Side-chain edits in a minibinder against PulF

The starting design is a 72-residue minibinder that sits against PulF, a component of the type II secretory pathway, using its first helix and the edge of its beta sheet. All structures and binding outcomes here come from computation, not measurement.

Target sequence: MSKEKKPQQVYTLLVQLGRKAGDGLPEGATGAALMCYSSGVDEAEAVRETVAVLKQADLAPLDVTGYGTRQEREATGHEIDPEESDLMDRALAENAVIVAQMTPFFGEDEDE

Starting design: MNPILRTALATLLRVADGPLEVVRRGNFQRITAENLDLIVRVEIRFPPRTGEVLRPVIIIRRKTEEERRAYQ

The binder's fourth strand pairs with a target strand, with backbone hydrogen bonds from binder Ile58 and Ile60 to target Val99 and Val97. On the binder's first helix, Ile4 lies along target residues Val99 to Met102, while Thr7 and Arg14 reach a target loop around Gly22 and Asp23. Salt bridges join binder Arg14, Arg41, Glu43 and Arg62 to target Asp58, Glu94, Arg90 and Glu49, respectively. Each variant is made from, and compared with, the working design, meaning the best design so far. Edits always refer to the binder.

After Ile58Arg, the binder is predicted to bind more loosely. Arginine keeps both the backbone hydrogen bond and the packing that isoleucine has with target Val99. The changes appear on the binder's helix: Pro3 leaves target Pro104, Ile4 leaves target Gln101, and Thr7 trades its hydrogen bond to target Asp23 for packing nearby. A plausible reading is that a long, charged side chain suits this nonpolar spot poorly and disturbs the helix. Ile58 stays.

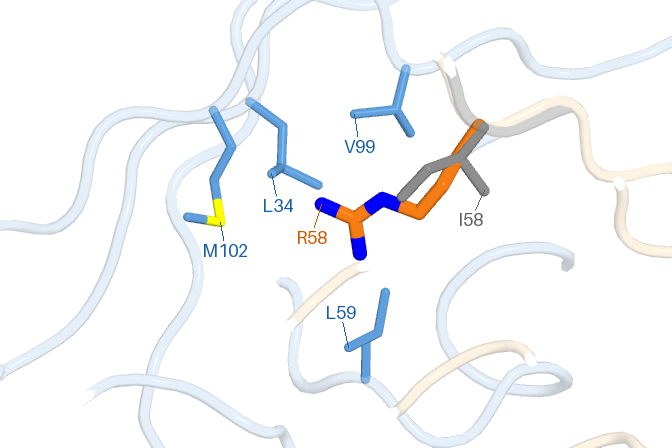
Ile58Arg beside target Leu34, Leu59, Val99 and Met102, with the old side chain in gray, the new one in orange and target residues in blue. Dashes in these pictures mark polar contacts in a single prediction; the text counts only contacts that most of the models share.

For Leu38Met, the computed verdict is that the edit makes little difference. On the third strand, methionine rests against Gln56 and Ala57 of a target helix, just as leucine does, although binder Arg14 loses a hydrogen bond to target Gly22. One medium-sized nonpolar side chain apparently stands in for another, and the working design keeps leucine.

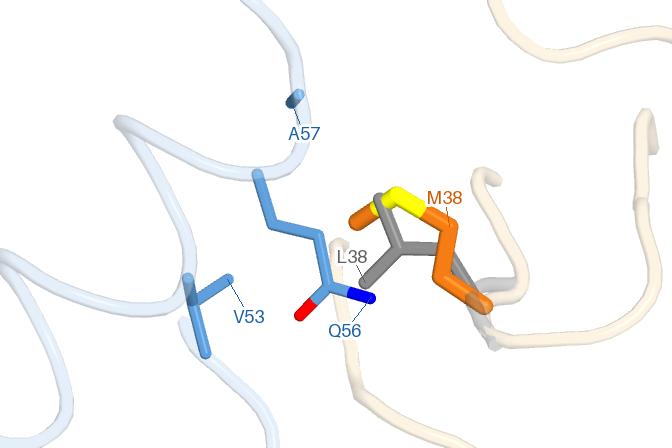
Leu38Met with target Val53, Gln56 and Ala57.

A look at Ile59Met and Arg61Tyr, made together, suggests that they hurt predicted binding badly. Both fourth-strand positions gain contacts: methionine adds target Arg90 to the existing Ile98, and tyrosine keeps target Ala96 while packing against and hydrogen bonding to Glu94. However, binder Arg41 loses its salt bridge to that same glutamate, and also moves away from target Arg90. Tyrosine may be displacing a better partner, but the effects of the two edits cannot be separated. Neither is kept.

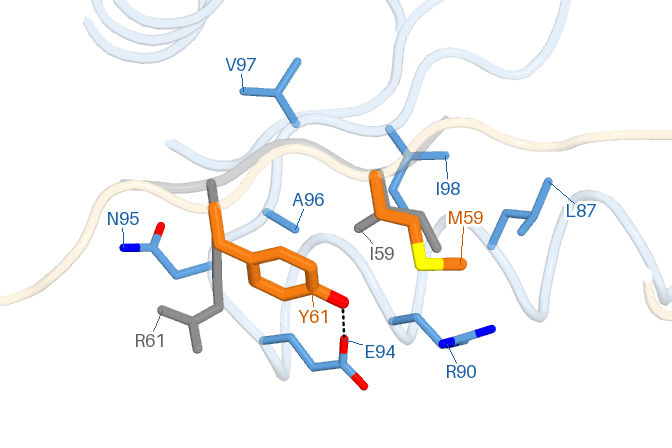
Ile59Met and Arg61Tyr among target residues including Arg90, Glu94, Ala96 and Ile98.

Predicted affinity after Arg55His stands about level with that of the working design. This fourth-strand arginine only grazes target Glu83, and histidine has no lasting contact with the target. Elsewhere, binder Arg61 comes to rest against target Glu94. There seems to be little to lose at position 55 in this design, and Arg55 remains.

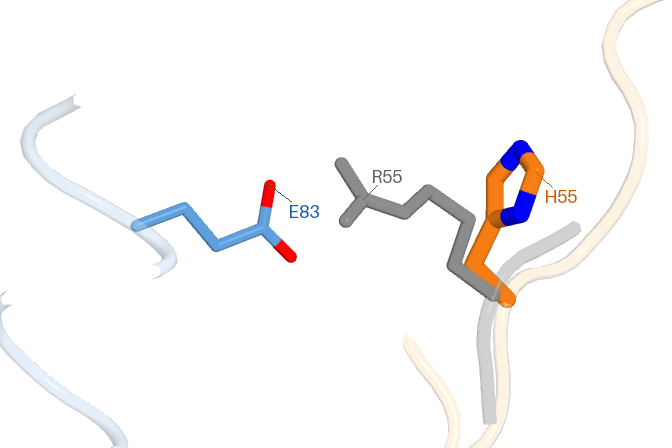
Arg55His with target Glu83.

Ile4Phe, applied to this binder, yields a tighter predicted binder of the target. Phenylalanine touches the same target residues as isoleucine: Val99, Ala100, Gln101 and Met102. The identity of the partners therefore does not explain the gain. The broad ring may cover this stretch of strand more fully, and the helix may benefit from losing a side chain that branches at its beta carbon, close to the backbone. Phe4 enters the working design.

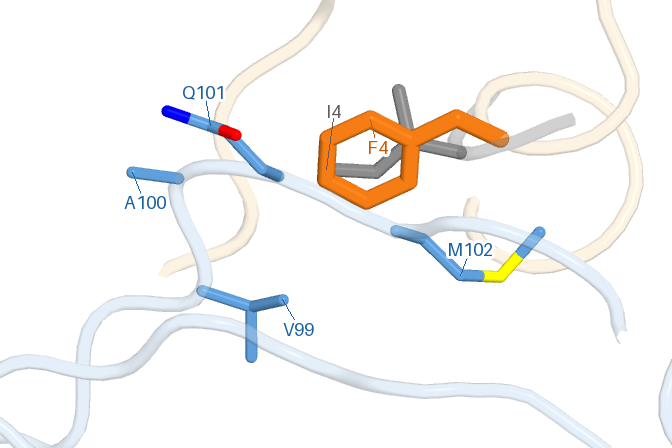
Ile4Phe against target Val99, Ala100, Gln101 and Met102.

The complex between the target and the Phe4Met variant is expected to hold about as tightly as that of the working design. Methionine preserves the packing along target Val99 to Met102. This suggests that an aromatic ring is not essential and that a long, flexible nonpolar chain can do the same job. Phe4 stays.

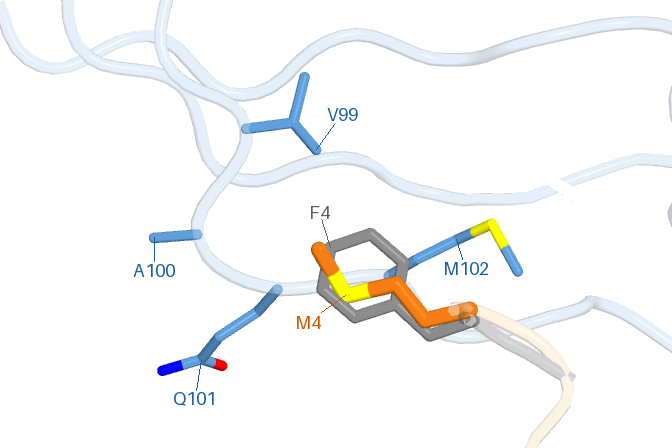
Phe4Met along target residues Val99 to Met102.

After Leu38Tyr, the modelled binder holds the target more loosely. Leucine touches both Gln56 and Ala57 on the target helix, whereas tyrosine touches only Gln56. An alanine leaves a small nonpolar recess on a helix surface, and a rigid ring probably settles there less easily than leucine or methionine. The edit is dropped.

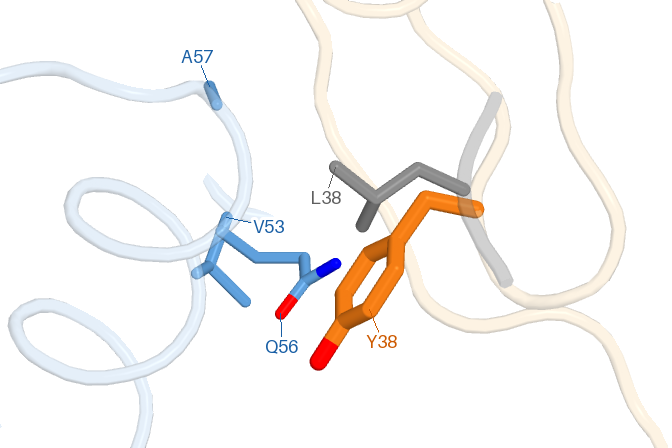
Leu38Tyr with target Val53, Gln56 and Ala57.

The prediction for Arg14His comes back essentially neutral. In the working design, this helix arginine packs against target Gly22 and Asp58, hydrogen bonds to their backbones and forms a salt bridge with Asp58. Histidine retains only the packing against Asp58. Polar interactions must compete with water, which may be why so elaborate a network is worth so little here. Arg14 is retained.

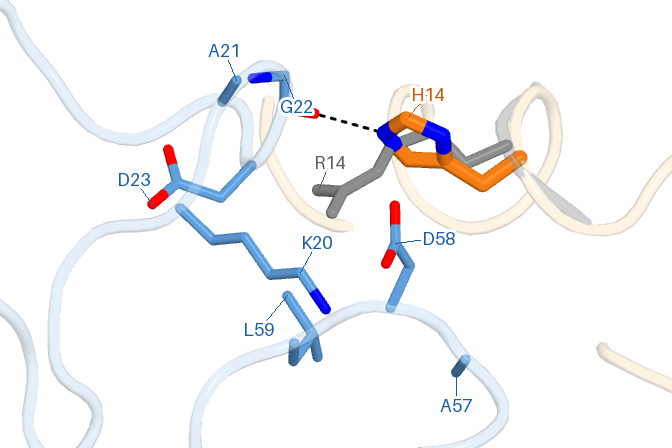
Arg14His near target residues including Ala21, Gly22, Asp23 and Asp58.

Thr7Arg appears, in the prediction, to hurt binding severely. Threonine, on the first helix, hydrogen bonds to the backbone of target Asp23 and Leu25 and touches Met102. Arginine gives up those bonds and lies against target Asp23, Leu59 and Met102, while binder Pro3 and Arg14 lose some packing. The likely trouble is a charge pushed among nonpolar side chains, with no salt bridge to repay the cost of shedding water. The edit is not kept.

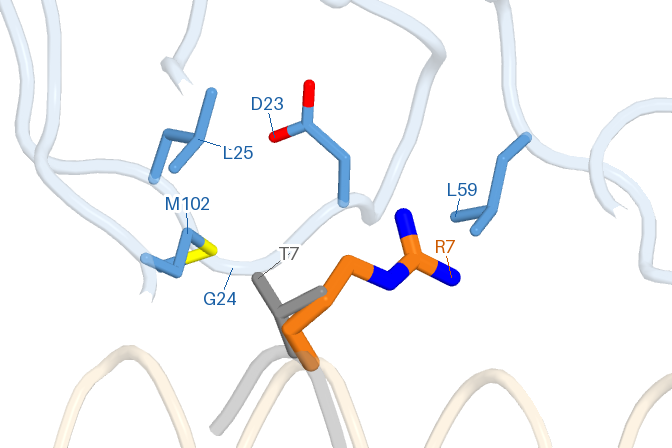
Thr7Arg with target Asp23, Gly24, Leu25, Leu59 and Met102.

Computed affinity after Glu43Tyr falls below that of the working design. The third-strand glutamate forms a salt bridge with target Arg90, which tyrosine replaces with a hydrogen bond and packing. The partner is the same, so the missing charge is the probable cause. Binder Arg41 also lies near target Arg90, and an acid may help those like charges tolerate each other. Glu43 stays.

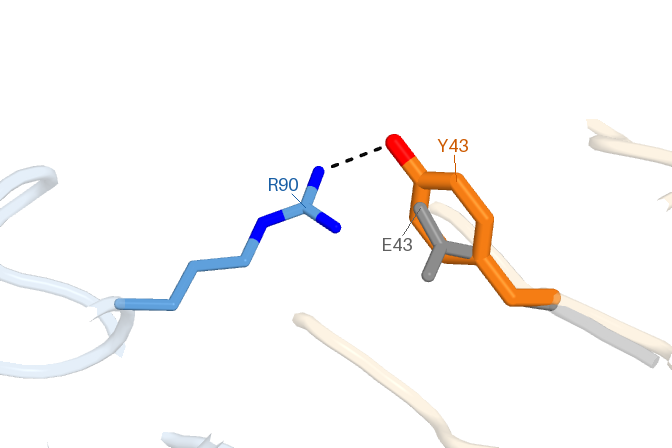
Glu43Tyr with target Arg90.

Phe4Leu yields a binder predicted to be roughly equivalent to the working design. Leucine lets go of target Val99 but still covers Ala100, Gln101 and Met102. Elsewhere, binder Arg6 gains a hydrogen bond to the backbone of target Gly24, and binder Arg62 reaches target Val53. Leucine seems large enough to do most of the ring's work, though the new contacts could also be compensating. Phe4 remains.

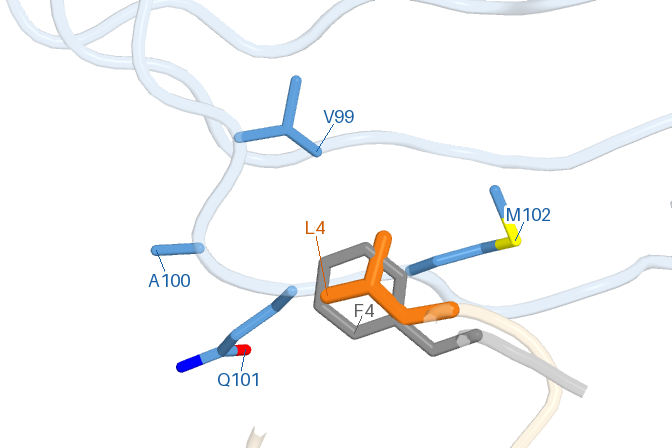
Phe4Leu beside target Val99, Ala100, Gln101 and Met102.

The complex with the Phe4Val variant is modelled as far less tight than that of the working design. Of the target stretch from Val99 to Met102, valine reaches only Met102, and a new contact between binder Arg62 and target Val53 does not make up the difference. The series suggests that both reach and shape matter. Phenylalanine, methionine and leucine do comparably well, beta-branched isoleucine trails phenylalanine, and valine is both beta-branched and short. Phe4 is kept.

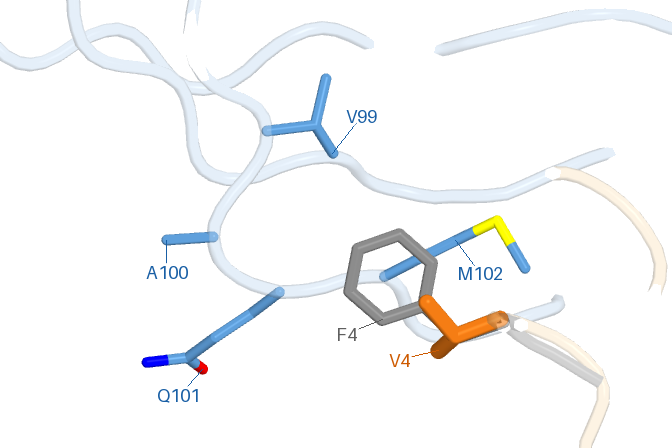
Phe4Val with target residues Val99 to Met102.

After Arg62Pro, the binder is expected to bind much as before. The arginine's salt bridge to target Glu49 disappears, and proline merely brushes target Val53 and Asn95. Proline often disrupts a strand because it cannot donate a backbone hydrogen bond. It may be tolerated here because it lies beyond the residues that pair with the target strand. The working design keeps Arg62.

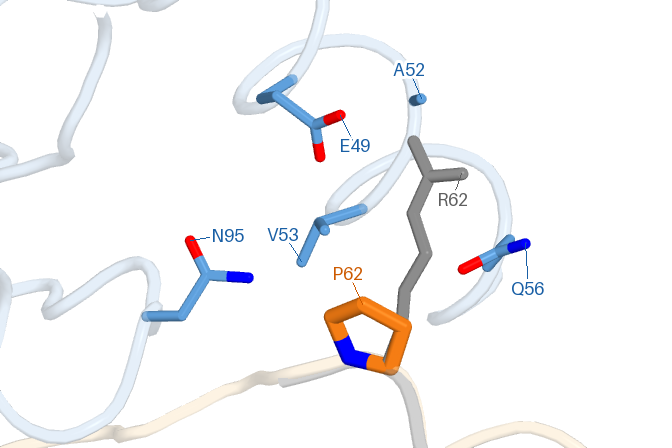
Arg62Pro near target Glu49, Ala52, Val53, Gln56 and Asn95.

Leu38Met is evaluated again, now with Phe4 present, and the predicted effect is again negligible. Both side chains lie against target Gln56 and Ala57. Agreement across two backgrounds supports the idea that either residue fits this patch. Leu38 stays.

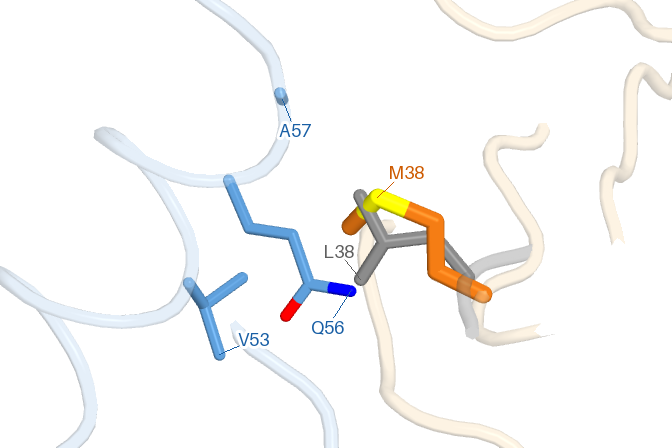
Leu38Met beside target Val53, Gln56 and Ala57.

Pro56Tyr looks neutral for computed binding. Proline, on the fourth strand, makes only glancing contact with target Val99 and Ala100, and the much larger tyrosine does no more. Extra bulk presumably earns nothing unless it is directed toward the target. The edit is not carried forward.

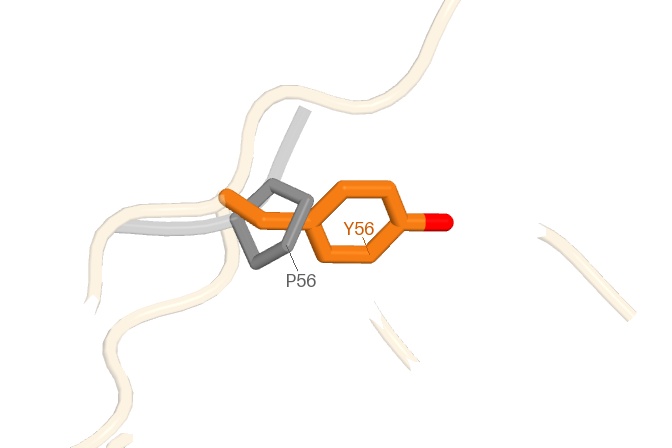
Pro56Tyr, with no target residue close enough to be drawn.

Predicted affinity after Thr7Phe and Pro56Val together stands above that of the working design. Phenylalanine gives up threonine's hydrogen bonds to the target loop and nestles among target Leu17, Leu25, Leu34, Leu59 and Met102. Valine, like proline, only skims target Val99 and Ala100. Elsewhere, binder Arg55 gains packing against target Glu83, and binder Pro3 loses contact with target Pro26 and Pro104.

Filling a hydrophobic pocket from position 7 is the more obvious explanation, and it agrees with the poor showing of arginine there. Still, neither edit is tested alone, and valine generally suits a strand better than proline, so the credit belongs to the pair. Both enter the working design.

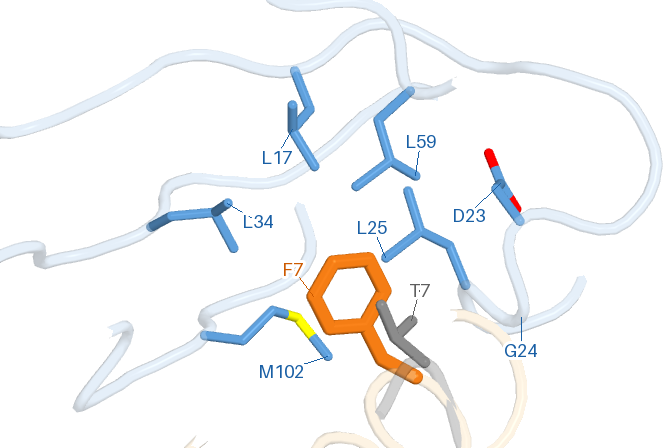
Thr7Phe among target residues including Leu17, Leu25, Leu34, Leu59 and Met102.

Asp37Glu, applied to this design, yields a far looser binder by prediction. The loop aspartate has only marginal contact with target Gln56, yet with glutamate the binder can no longer be placed reliably on the target. The contacts do not explain this. Aspartate often stabilizes turns in ways that the longer glutamate cannot, but without a trustworthy structure that remains a guess. Asp37 stays.

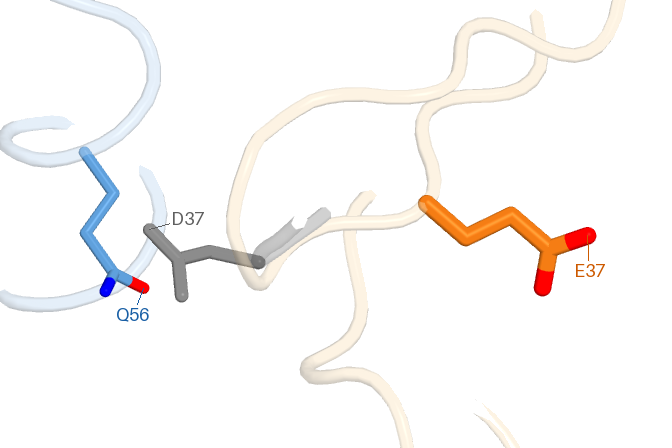
Asp37Glu near target Gln56, with the variant laid onto the earlier design's pose.

The complex with the variant carrying Leu13Glu and Leu36Arg is predicted to be about as tight as that of the working design. Position 13 is on the first helix and position 36 is in a loop, and neither engages the target consistently before or after. That is probably why charges are tolerated here. Neither edit is kept.

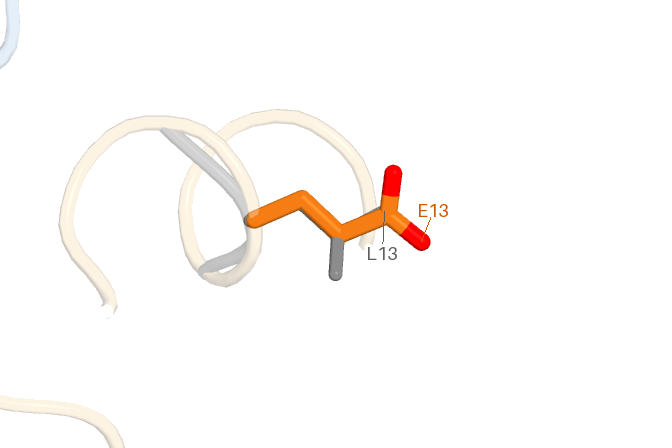
Leu13Glu, with no target residue near enough to show.

After Pro47Asp, the binder is predicted to bind more tightly. Neither proline nor aspartate at this loop position keeps any contact with the target, but nearby binder Arg45 gains a salt bridge to target Glu83. The effect thus seems indirect: replacing proline may let the loop relax and bring the arginine into position. Asp47 joins the working design.

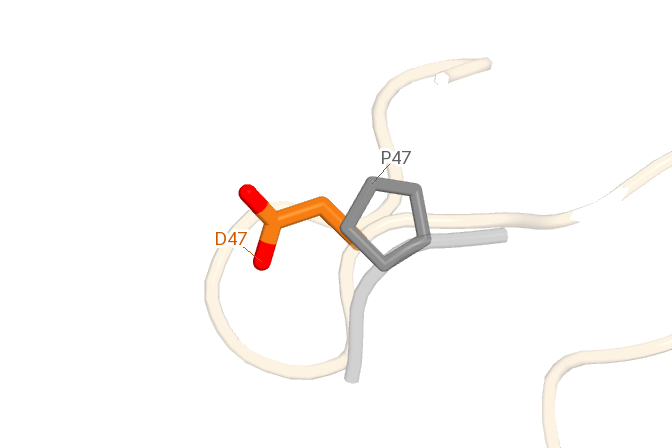
Pro47Asp, with no target residue close enough to appear.

The best design overall carries Ile4Phe, Thr7Phe, Pro47Asp and Pro56Val. It is predicted to bind far better than the starting design, and its interface is modelled with confidence.

Final design: MNPFLRFALATLLRVADGPLEVVRRGNFQRITAENLDLIVRVEIRFDPRTGEVLRVVIIIRRKTEEERRAYQ

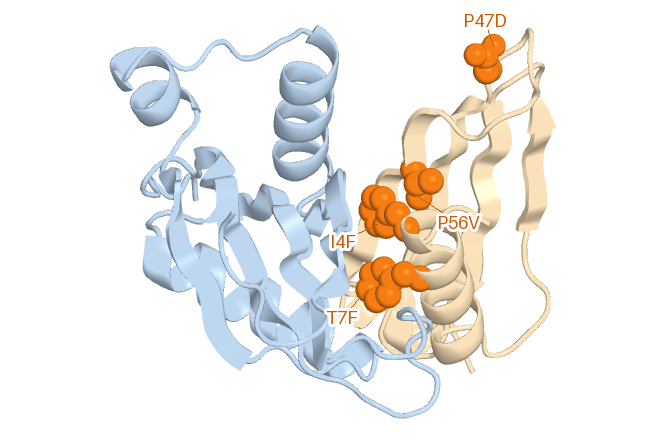
The whole final complex, with the target in pale blue, the binder in pale orange and the side chains that differ from the start as orange spheres.

Against this target, the predictions favor a binder that pairs with the exposed strand and brings large nonpolar side chains alongside it. Binder position 4 does best with phenylalanine, methionine or leucine lying along the target strand up to Met102, and less well with beta-branched residues, especially valine. At position 7, phenylalanine, tested only together with Val56, fills the pocket lined by target Leu17, Leu25, Leu34, Leu59 and Met102. Binder Ile58 and Ile60 supply the strand pairing, and position 38 prefers leucine or methionine to tyrosine against target Gln56 and Ala57.

Around this core, the predictions favor complementary charges along one target helix: binder Glu43 for target Arg90 and, on less direct evidence, binder Arg41 for target Glu94 and binder Arg45 for target Glu83, a bridge that appears with Asp47. The salt bridges from binder Arg14 and Arg62 each seem dispensable. The edits to avoid are arginine at position 7 or 58, tyrosine in place of the acid at 43, the combination of Ile59Met and Arg61Tyr, and even the modest step from aspartate to glutamate at 37.